# Mutating a nanobody against a bacterial RelE/ParE family toxin

The target is a bacterial type II toxin-antitoxin system toxin of the RelE/ParE family.

Target sequence: MAWTTDYTDTALKQLRGLDKQSAKRILDFMDERVSGRDDPRAAGKALTGPLGGLWRYRVGDFRVICDIQDGALRVLVLQLGNRRDIYR

Starting nanobody, numbered sequentially along the chain: QVQLQESGGGLVQPGGSLRLSCAASGSISTIEIMGWYRQPPGKQREWVATITETGSPKYADSVKGRFAISRDNAKNTVYLQMNDLKPEDTAVYYCNAFENWRHSWGQGTQVTVSS

Here is the predicted structure of the unmutated complex.
Amino acid sequence: MAWTTDYTDTALKQLRGLDKQSAKRILDFMDERVSGRDDPRAAGKALTGPLGGLWRYRVGDFRVICDIQDGALRVLVLQLGNRRDIYR
Amino acid sequence: QVQLQESGGGLVQPGGSLRLSCAASGSISTIEIMGWYRQPPGKQREWVATITETGSPKYADSVKGRFAISRDNAKNTVYLQMNDLKPEDTAVYYCNAFENWRHSWGQGTQVTVSS
Repeated sequence: MAWTTDYTDTALKQLRGLDKQSAKRILDFMDERVSGRDDPRAAGKALTGPLGGLWRYRVGDFRVICDIQDGALRVLVLQLGNRRDIYR
Repeated sequence: QVQLQESGGGLVQPGGSLRLSCAASGSISTIEIMGWYRQPPGKQREWVATITETGSPKYADSVKGRFAISRDNAKNTVYLQMNDLKPEDTAVYYCNAFENWRHSWGQGTQVTVSS
């Protein structure tokens, strides 16, 4: 089964706020490691605590918060940002 | 800044039901990620359920099939329907909203399941 990747309007806005190289790294990661693959959980890690039930991928200094929708075979990117902002 | 107000807690017998509500204010847009957490007596806060604006709900294994999270985006309000309550569900229940890389927490509402 092939999984797809989609982005919320929030995630797209955050991508547009990054330099082009960083945005490309994130998009390439999702395309290479998630889209068309049969296990979106082969990379990344389940979030615990205040973001329970969601999934996180790490791309360099960036974190990508996702909703893995098993019934739809879809990974929805909700938010992304530099780890410095997350630790604040 | 987002403020959260929980309501609907109380004392209930095992097997009973409660519905919690959490109203968010201070944001003019729909909050994308909201959830419920609980802190049982003497234990750490634990995740219960998460709901996104457009995604499906997610549940901790311990409540799956008994609890249902839902939201009314027009009211910026999230609900937790708790059915078939058990003594181990006794806890302070907290609402959480995640916006702009920051968590906002409510003050909590006590749920006690006891005969």

All structures and effects described here come from computational prediction of the interface, not from measurement.

## N96D

The first variant places an acid at CDR3 position 96, where asparagine only grazes target P50. Predicted binding is essentially unchanged, so the starting design remains the reference. D96 makes no persistent contact with the target, and there was probably little to lose.

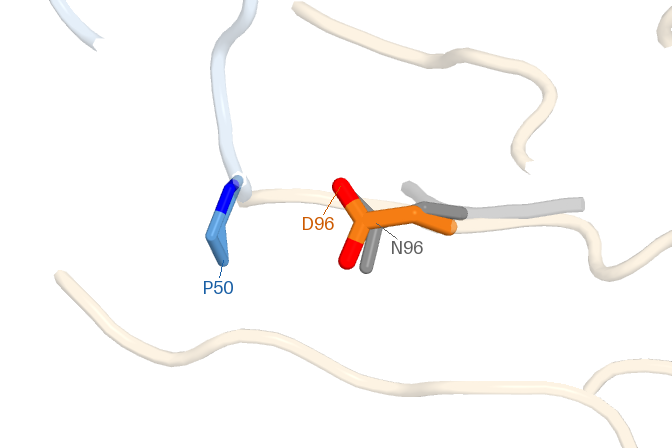
N96D beside target P50, with the old side chain gray, the new one orange and target residues blue. Dashes in these pictures mark polar contacts in a single prediction; the description keeps to bonds found in a majority of the models.

## K58R

K58 in CDR2 lies against target G53, forms a salt bridge with D67 and hydrogen-bonds to the I68 backbone. Arginine is predicted to weaken binding. It keeps these contacts and adds a bond to the G53 backbone, but binder W47 loses its bond to target G52, and binder E32 shifts from target L78 to T10. The larger charged group may fit only at its neighbors' expense.

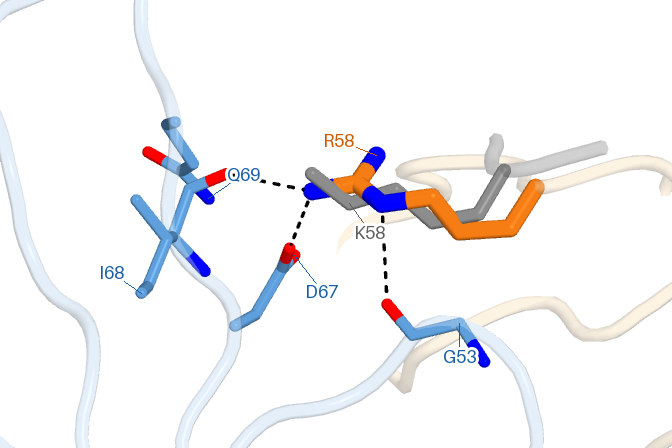
K58R with target G53, D67, I68 and Q69.

## H103L

CDR3 residue H103 rests on target P50 and L51. With leucine here the modelled interaction gets stronger, and this variant becomes the reference. L103 retains only the P50 contact, while binder N96 gains a hydrogen bond to the P50 backbone. A nonpolar side chain plausibly suits the proline ring and lets the loop settle.

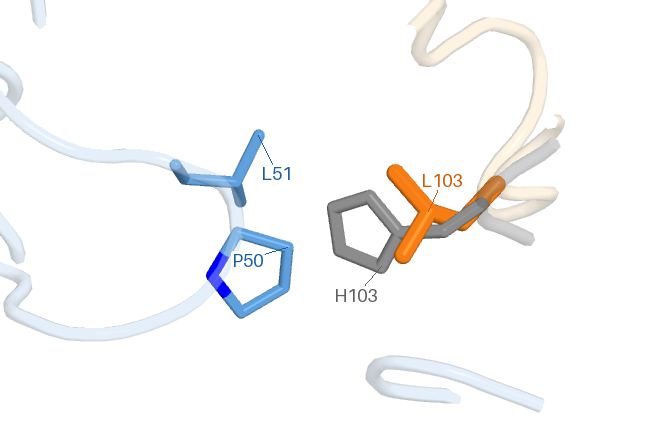
H103L with target P50 and L51.

## I33M and T50Y

I33 in CDR1 nestles against target L51, L54 and L78, while T50 in CDR2 touches L54 and hydrogen-bonds to the G52 backbone. The double mutant is a far poorer predicted binder. The nanobody shifts, leaving M33 just brushing L78 and Y50 against L76. Binder E53 gains a bond to target T10, but framework residues Y37 and W47 lose bonds to the target's L51–G52 backbone. Tyrosine's bulk may be responsible, though neither mutation is tested alone.

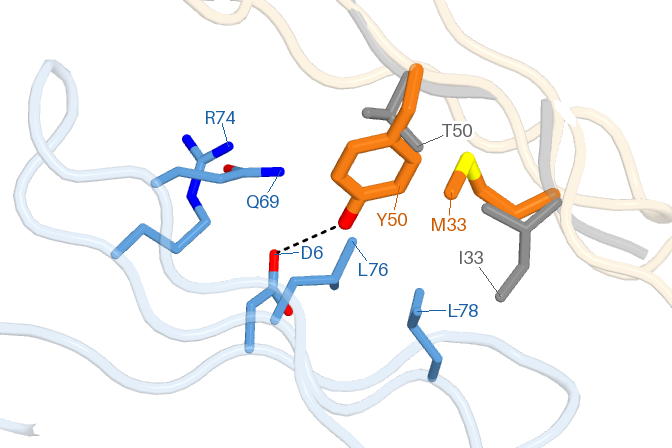
T50Y and I33M, with the old binder laid onto the new pose, near target D6, Q69, R74, L76 and L78.

## T52F

T52 in CDR2 sits against target L78. Changing it to phenylalanine is predicted to weaken binding sharply. The nanobody can no longer be placed with confidence, so there are no new contacts to interpret. A rigid aromatic ring may simply be too large here.

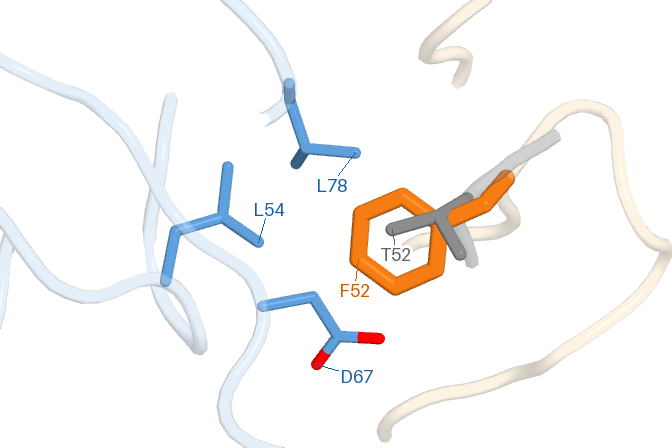
T52F with target L54, D67 and L78.

## E32L and T52S

In the reference, CDR1 residue E32 hydrogen-bonds to target T8 and Q79, and both it and binder T52 touch target L78. The modelled interaction gets weaker with this pair. S52 still reaches L78, as binder E53 now does, but L32 has no lasting contact and binder I33 loses target L51. Leucine's inability to replace glutamate's hydrogen bonds is a likely cost, although serine may contribute.

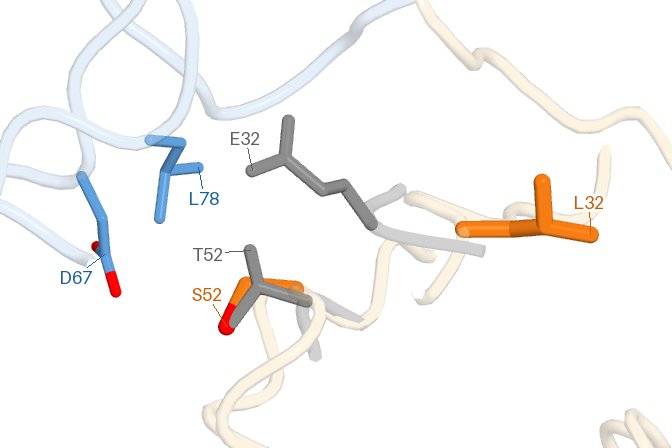
E32L and T52S, with the old binder laid onto the new pose, near target D67 and L78.

## K58Q

This mutation removes the charge from binder K58, the salt-bridge partner of target D67. The result is a much poorer predicted binder, with no reliable binding orientation. Taken with the arginine variant, this suggests that the site needs both a positive charge and lysine's slim shape.

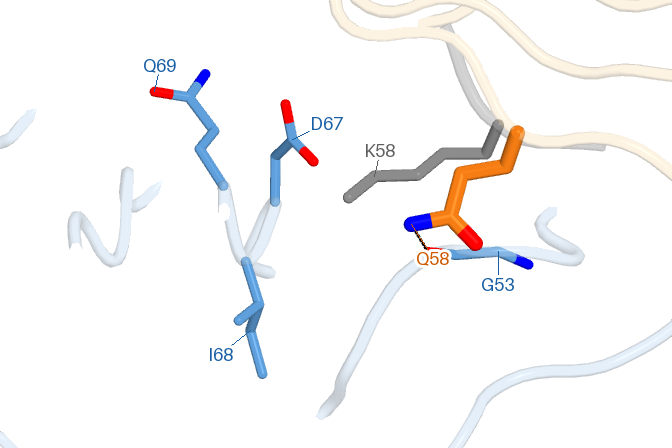
K58Q with target G53, D67, I68 and Q69.

## E32Q and T52I

Here an amide replaces the acid that bonds to target T8 and Q79, and isoleucine replaces the threonine beside target L78. Together they are predicted to strengthen binding, and both enter the reference. Q32 keeps glutamate's contacts and adds a bond to the L78 backbone, while I52 touches D67 as well as L78. Binder F98 trades target I65 for Y87. An amide can donate hydrogen bonds as well as accept them, and isoleucine adds modest nonpolar bulk, so either could account for the gain.

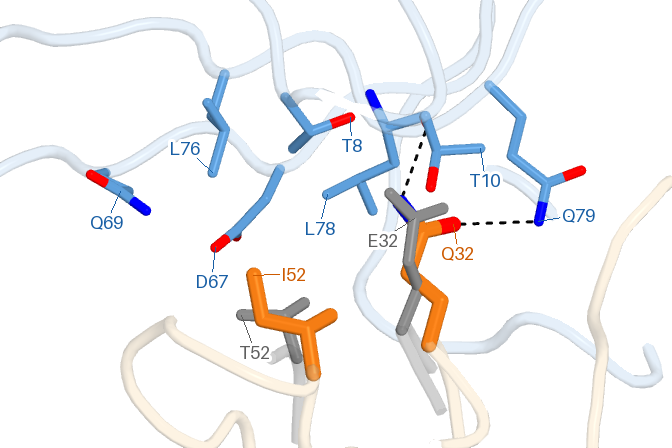
E32Q and T52I with target T8, T10, D67, Q69, L76, L78 and Q79.

## R102K

R102 in CDR3 lies near target R88, which is also positive. Lysine makes no real difference to predicted binding and is not adopted. K102 has no stable target contact, so any relief from repulsion seems to matter little.

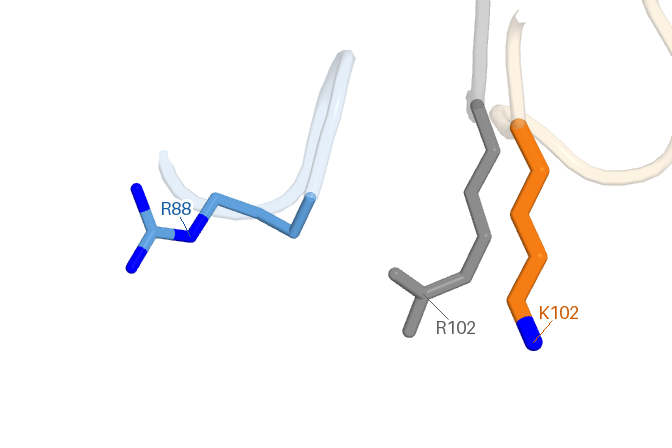
R102K beside target R88.

## Q32L

Binder Q32 hydrogen-bonds to target T8, Q79 and the backbone of L78. Substituting leucine, this time alone, gives a poorer predicted binder. L32 touches L78 and Q79 but cannot bond to them through its side chain. CDR3 also loosens: F98 loses target Y87, and W101 loses G81 and a backbone bond to Q79. Nonpolar contact appears to be a poor substitute for hydrogen bonding at position 32.

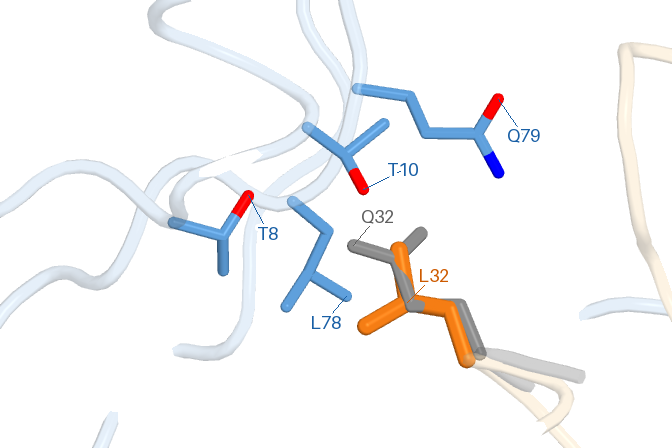
Q32L with target T8, T10, L78 and Q79.

## W101L

W101 in CDR3 spreads across target I65, Q79, L80, G81 and I86, and its backbone bonds to Q79 and Y87. The modelled interaction gets stronger with leucine, which joins the reference. L101 keeps the backbone bonds and leans on D85 and I86. Binder F98 regains target I65 and adds its own backbone bond to Q79, though binder I33 loses target L51 and binder Y37 loses a bond to target G49. The smaller side chain may give F98 room to seat better.

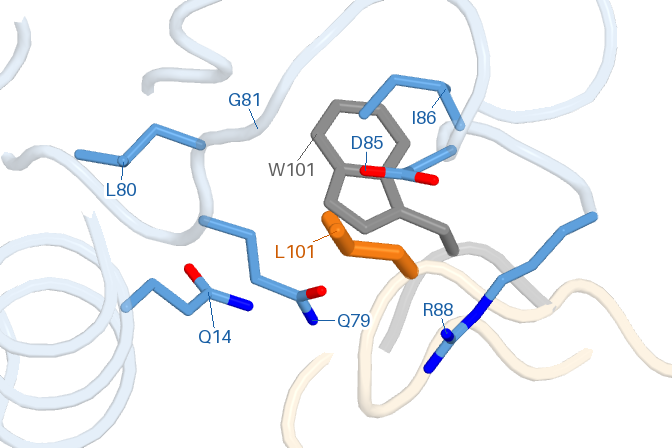
W101L with target Q14, Q79, L80, G81, D85, I86 and R88.

## F98I

CDR3 residue F98 now lies among target L51, I65, Q79 and Y87, with a backbone bond to Q79. Isoleucine is predicted to weaken binding greatly. Only the L51 and Y87 contacts survive, and new ones from binder Y37 to target G49 and binder L101 to target Q79 do not compensate. The short, branched side chain probably cannot span this pocket.

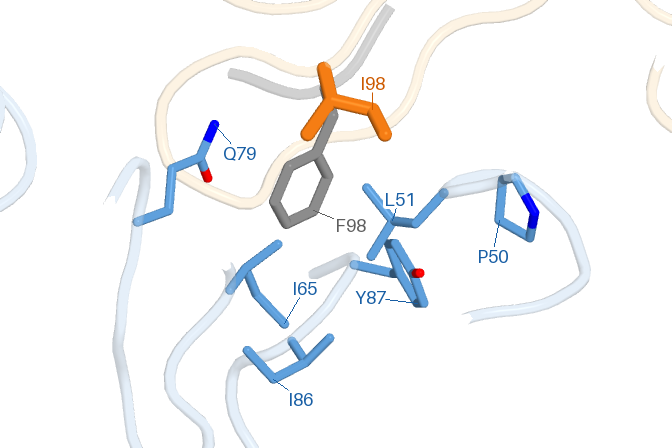
F98I with target P50, L51, I65, Q79, I86 and Y87.

## F98W

Next, tryptophan replaces the phenylalanine lying among target L51, I65, Q79 and Y87. This variant is a poorer predicted binder, though by less than F98I. W98 touches the same residues plus I86, but the backbone bond to Q79 is gone. The larger ring may displace the loop, suggesting a pocket sized for phenylalanine.

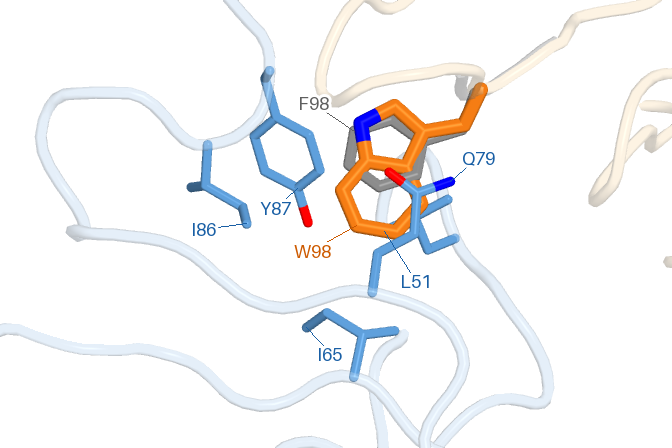
F98W with target L51, I65, Q79, I86 and Y87.

## N100S

N100 in CDR3 hydrogen-bonds to target R88 through its own backbone. With serine the modelled interaction holds about level, and the reference stays. The backbone bond moves to target Q79, hinting that the side chain matters little.

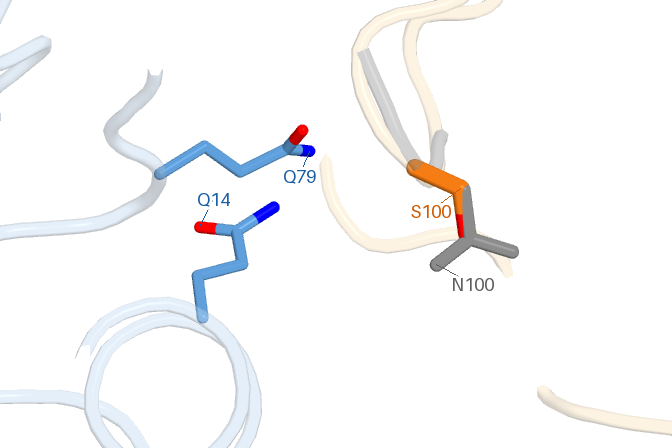
N100S with target Q14 and Q79.

## T50S

Binder T50 hydrogen-bonds to the backbone of target G52. Serine is neither a better nor a poorer predicted binder, so threonine remains. S50 makes the same bond, suggesting that the hydroxyl does the work and the methyl group is dispensable.

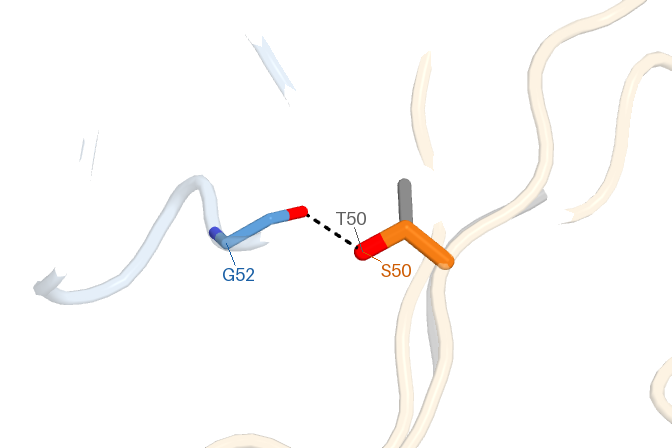
T50S beside target G52.

## I52W and E99L

Binder I52 contacts target D67 and L78, while E99 in CDR3 only skims Q79. The modelled interaction gets much weaker with these mutations. W52 adds a hydrogen bond to D67 and reaches L76, L99 remains marginal, and binder Y37 picks up target G49. These contacts do not explain the loss. Crowding at position 52 would agree with T52F, but an effect of E99L cannot be excluded.

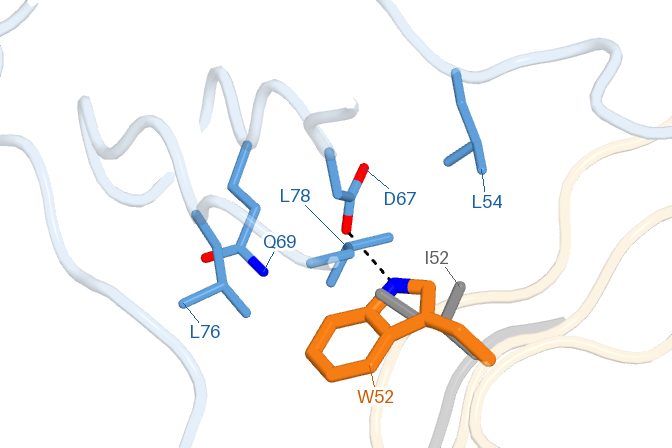
I52W with target L54, D67, Q69, L76 and L78.

## N100Q

Glutamine lengthens binder N100, whose backbone bonds to target R88. Predicted binding stays about the same, and the mutation is not kept. Q100 loses that bond and makes only faint contact with target Q79, again suggesting a tolerant position.

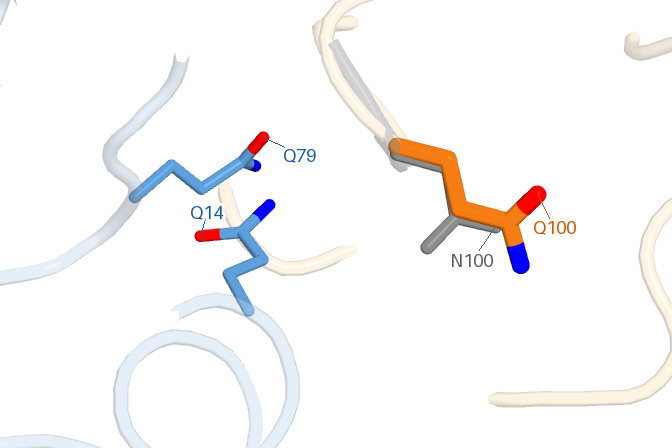
N100Q with target Q14 and Q79.

## N100E and L101T

Binder N100 bonds through its backbone to target R88, and binder L101 rests against target D85 and I86. The paired mutations are predicted to weaken binding, so the reference stands. E100 makes a backbone bond to Q79. T101 keeps leucine's backbone bonds and I86 contact, and now hydrogen-bonds to the D85 backbone. Less nonpolar surface at 101 or the new charge at 100 could explain the decline.

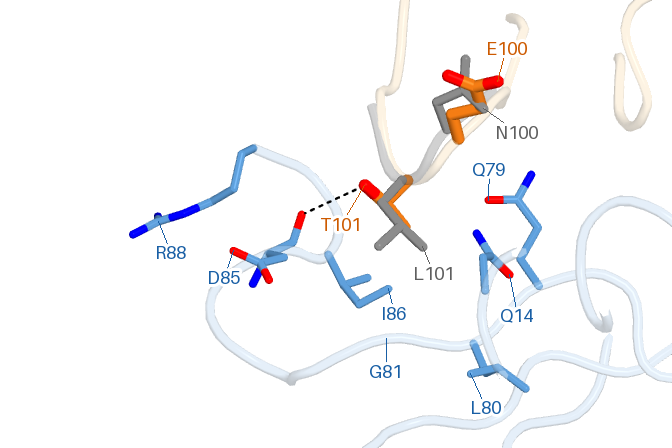
L101T and N100E with target Q14, Q79, L80, G81, D85, I86 and R88.

## The resulting design

The best design carries E32Q, T52I, W101L and H103L. It is a far better predicted binder than the starting nanobody, and its interface is modelled with confidence.

Final sequence: QVQLQESGGGLVQPGGSLRLSCAASGSISTIQIMGWYRQPPGKQREWVATIIETGSPKYADSVKGRFAISRDNAKNTVYLQMNDLKPEDTAVYYCNAFENLRLSWGQGTQVTVSS

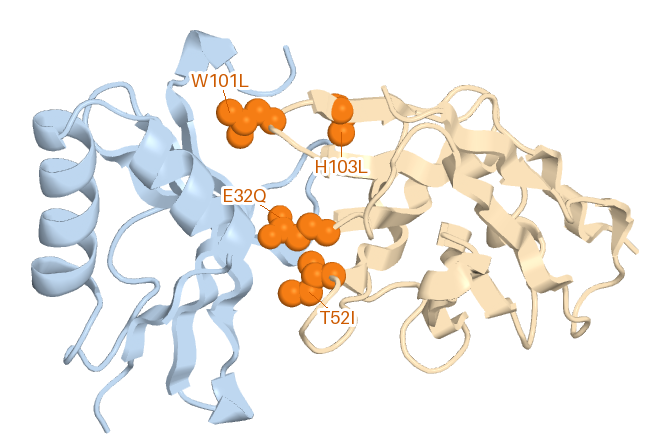
The final complex, with the target pale blue, the binder pale orange and the side chains that differ from the start as orange spheres.

## What this target wants from a binder

Along the target's P50–G53 loop region, the predictions favor hydrogen bonds to the backbone, supplied by binder Y37, W47, N96 and a small hydroxyl side chain at 50. Binder L103 and W105 cover target P50. Nearby, target D67 is best met by lysine at binder position 58.

Around target L78, the favored arrangement has hydrogen-bonding glutamine at binder position 32 and isoleucine at 33 and 52, although Q32 and I52 show their benefit only as a pair. In CDR3, phenylalanine at 98 best fits the pocket formed by target L51, I65, Q79 and Y87, with leucine at 101 beside target I86. Binder positions 96, 100 and 102 tolerate the conservative changes tried.

The predictions argue against arginine or glutamine at binder position 58, leucine at 32, and isoleucine or tryptophan at 98. They also discourage aromatic bulk at 52 and possibly at 50. Across these variants, a side chain that fits and preserves its neighbors' hydrogen bonds tends to be favored over one that merely touches more of the target.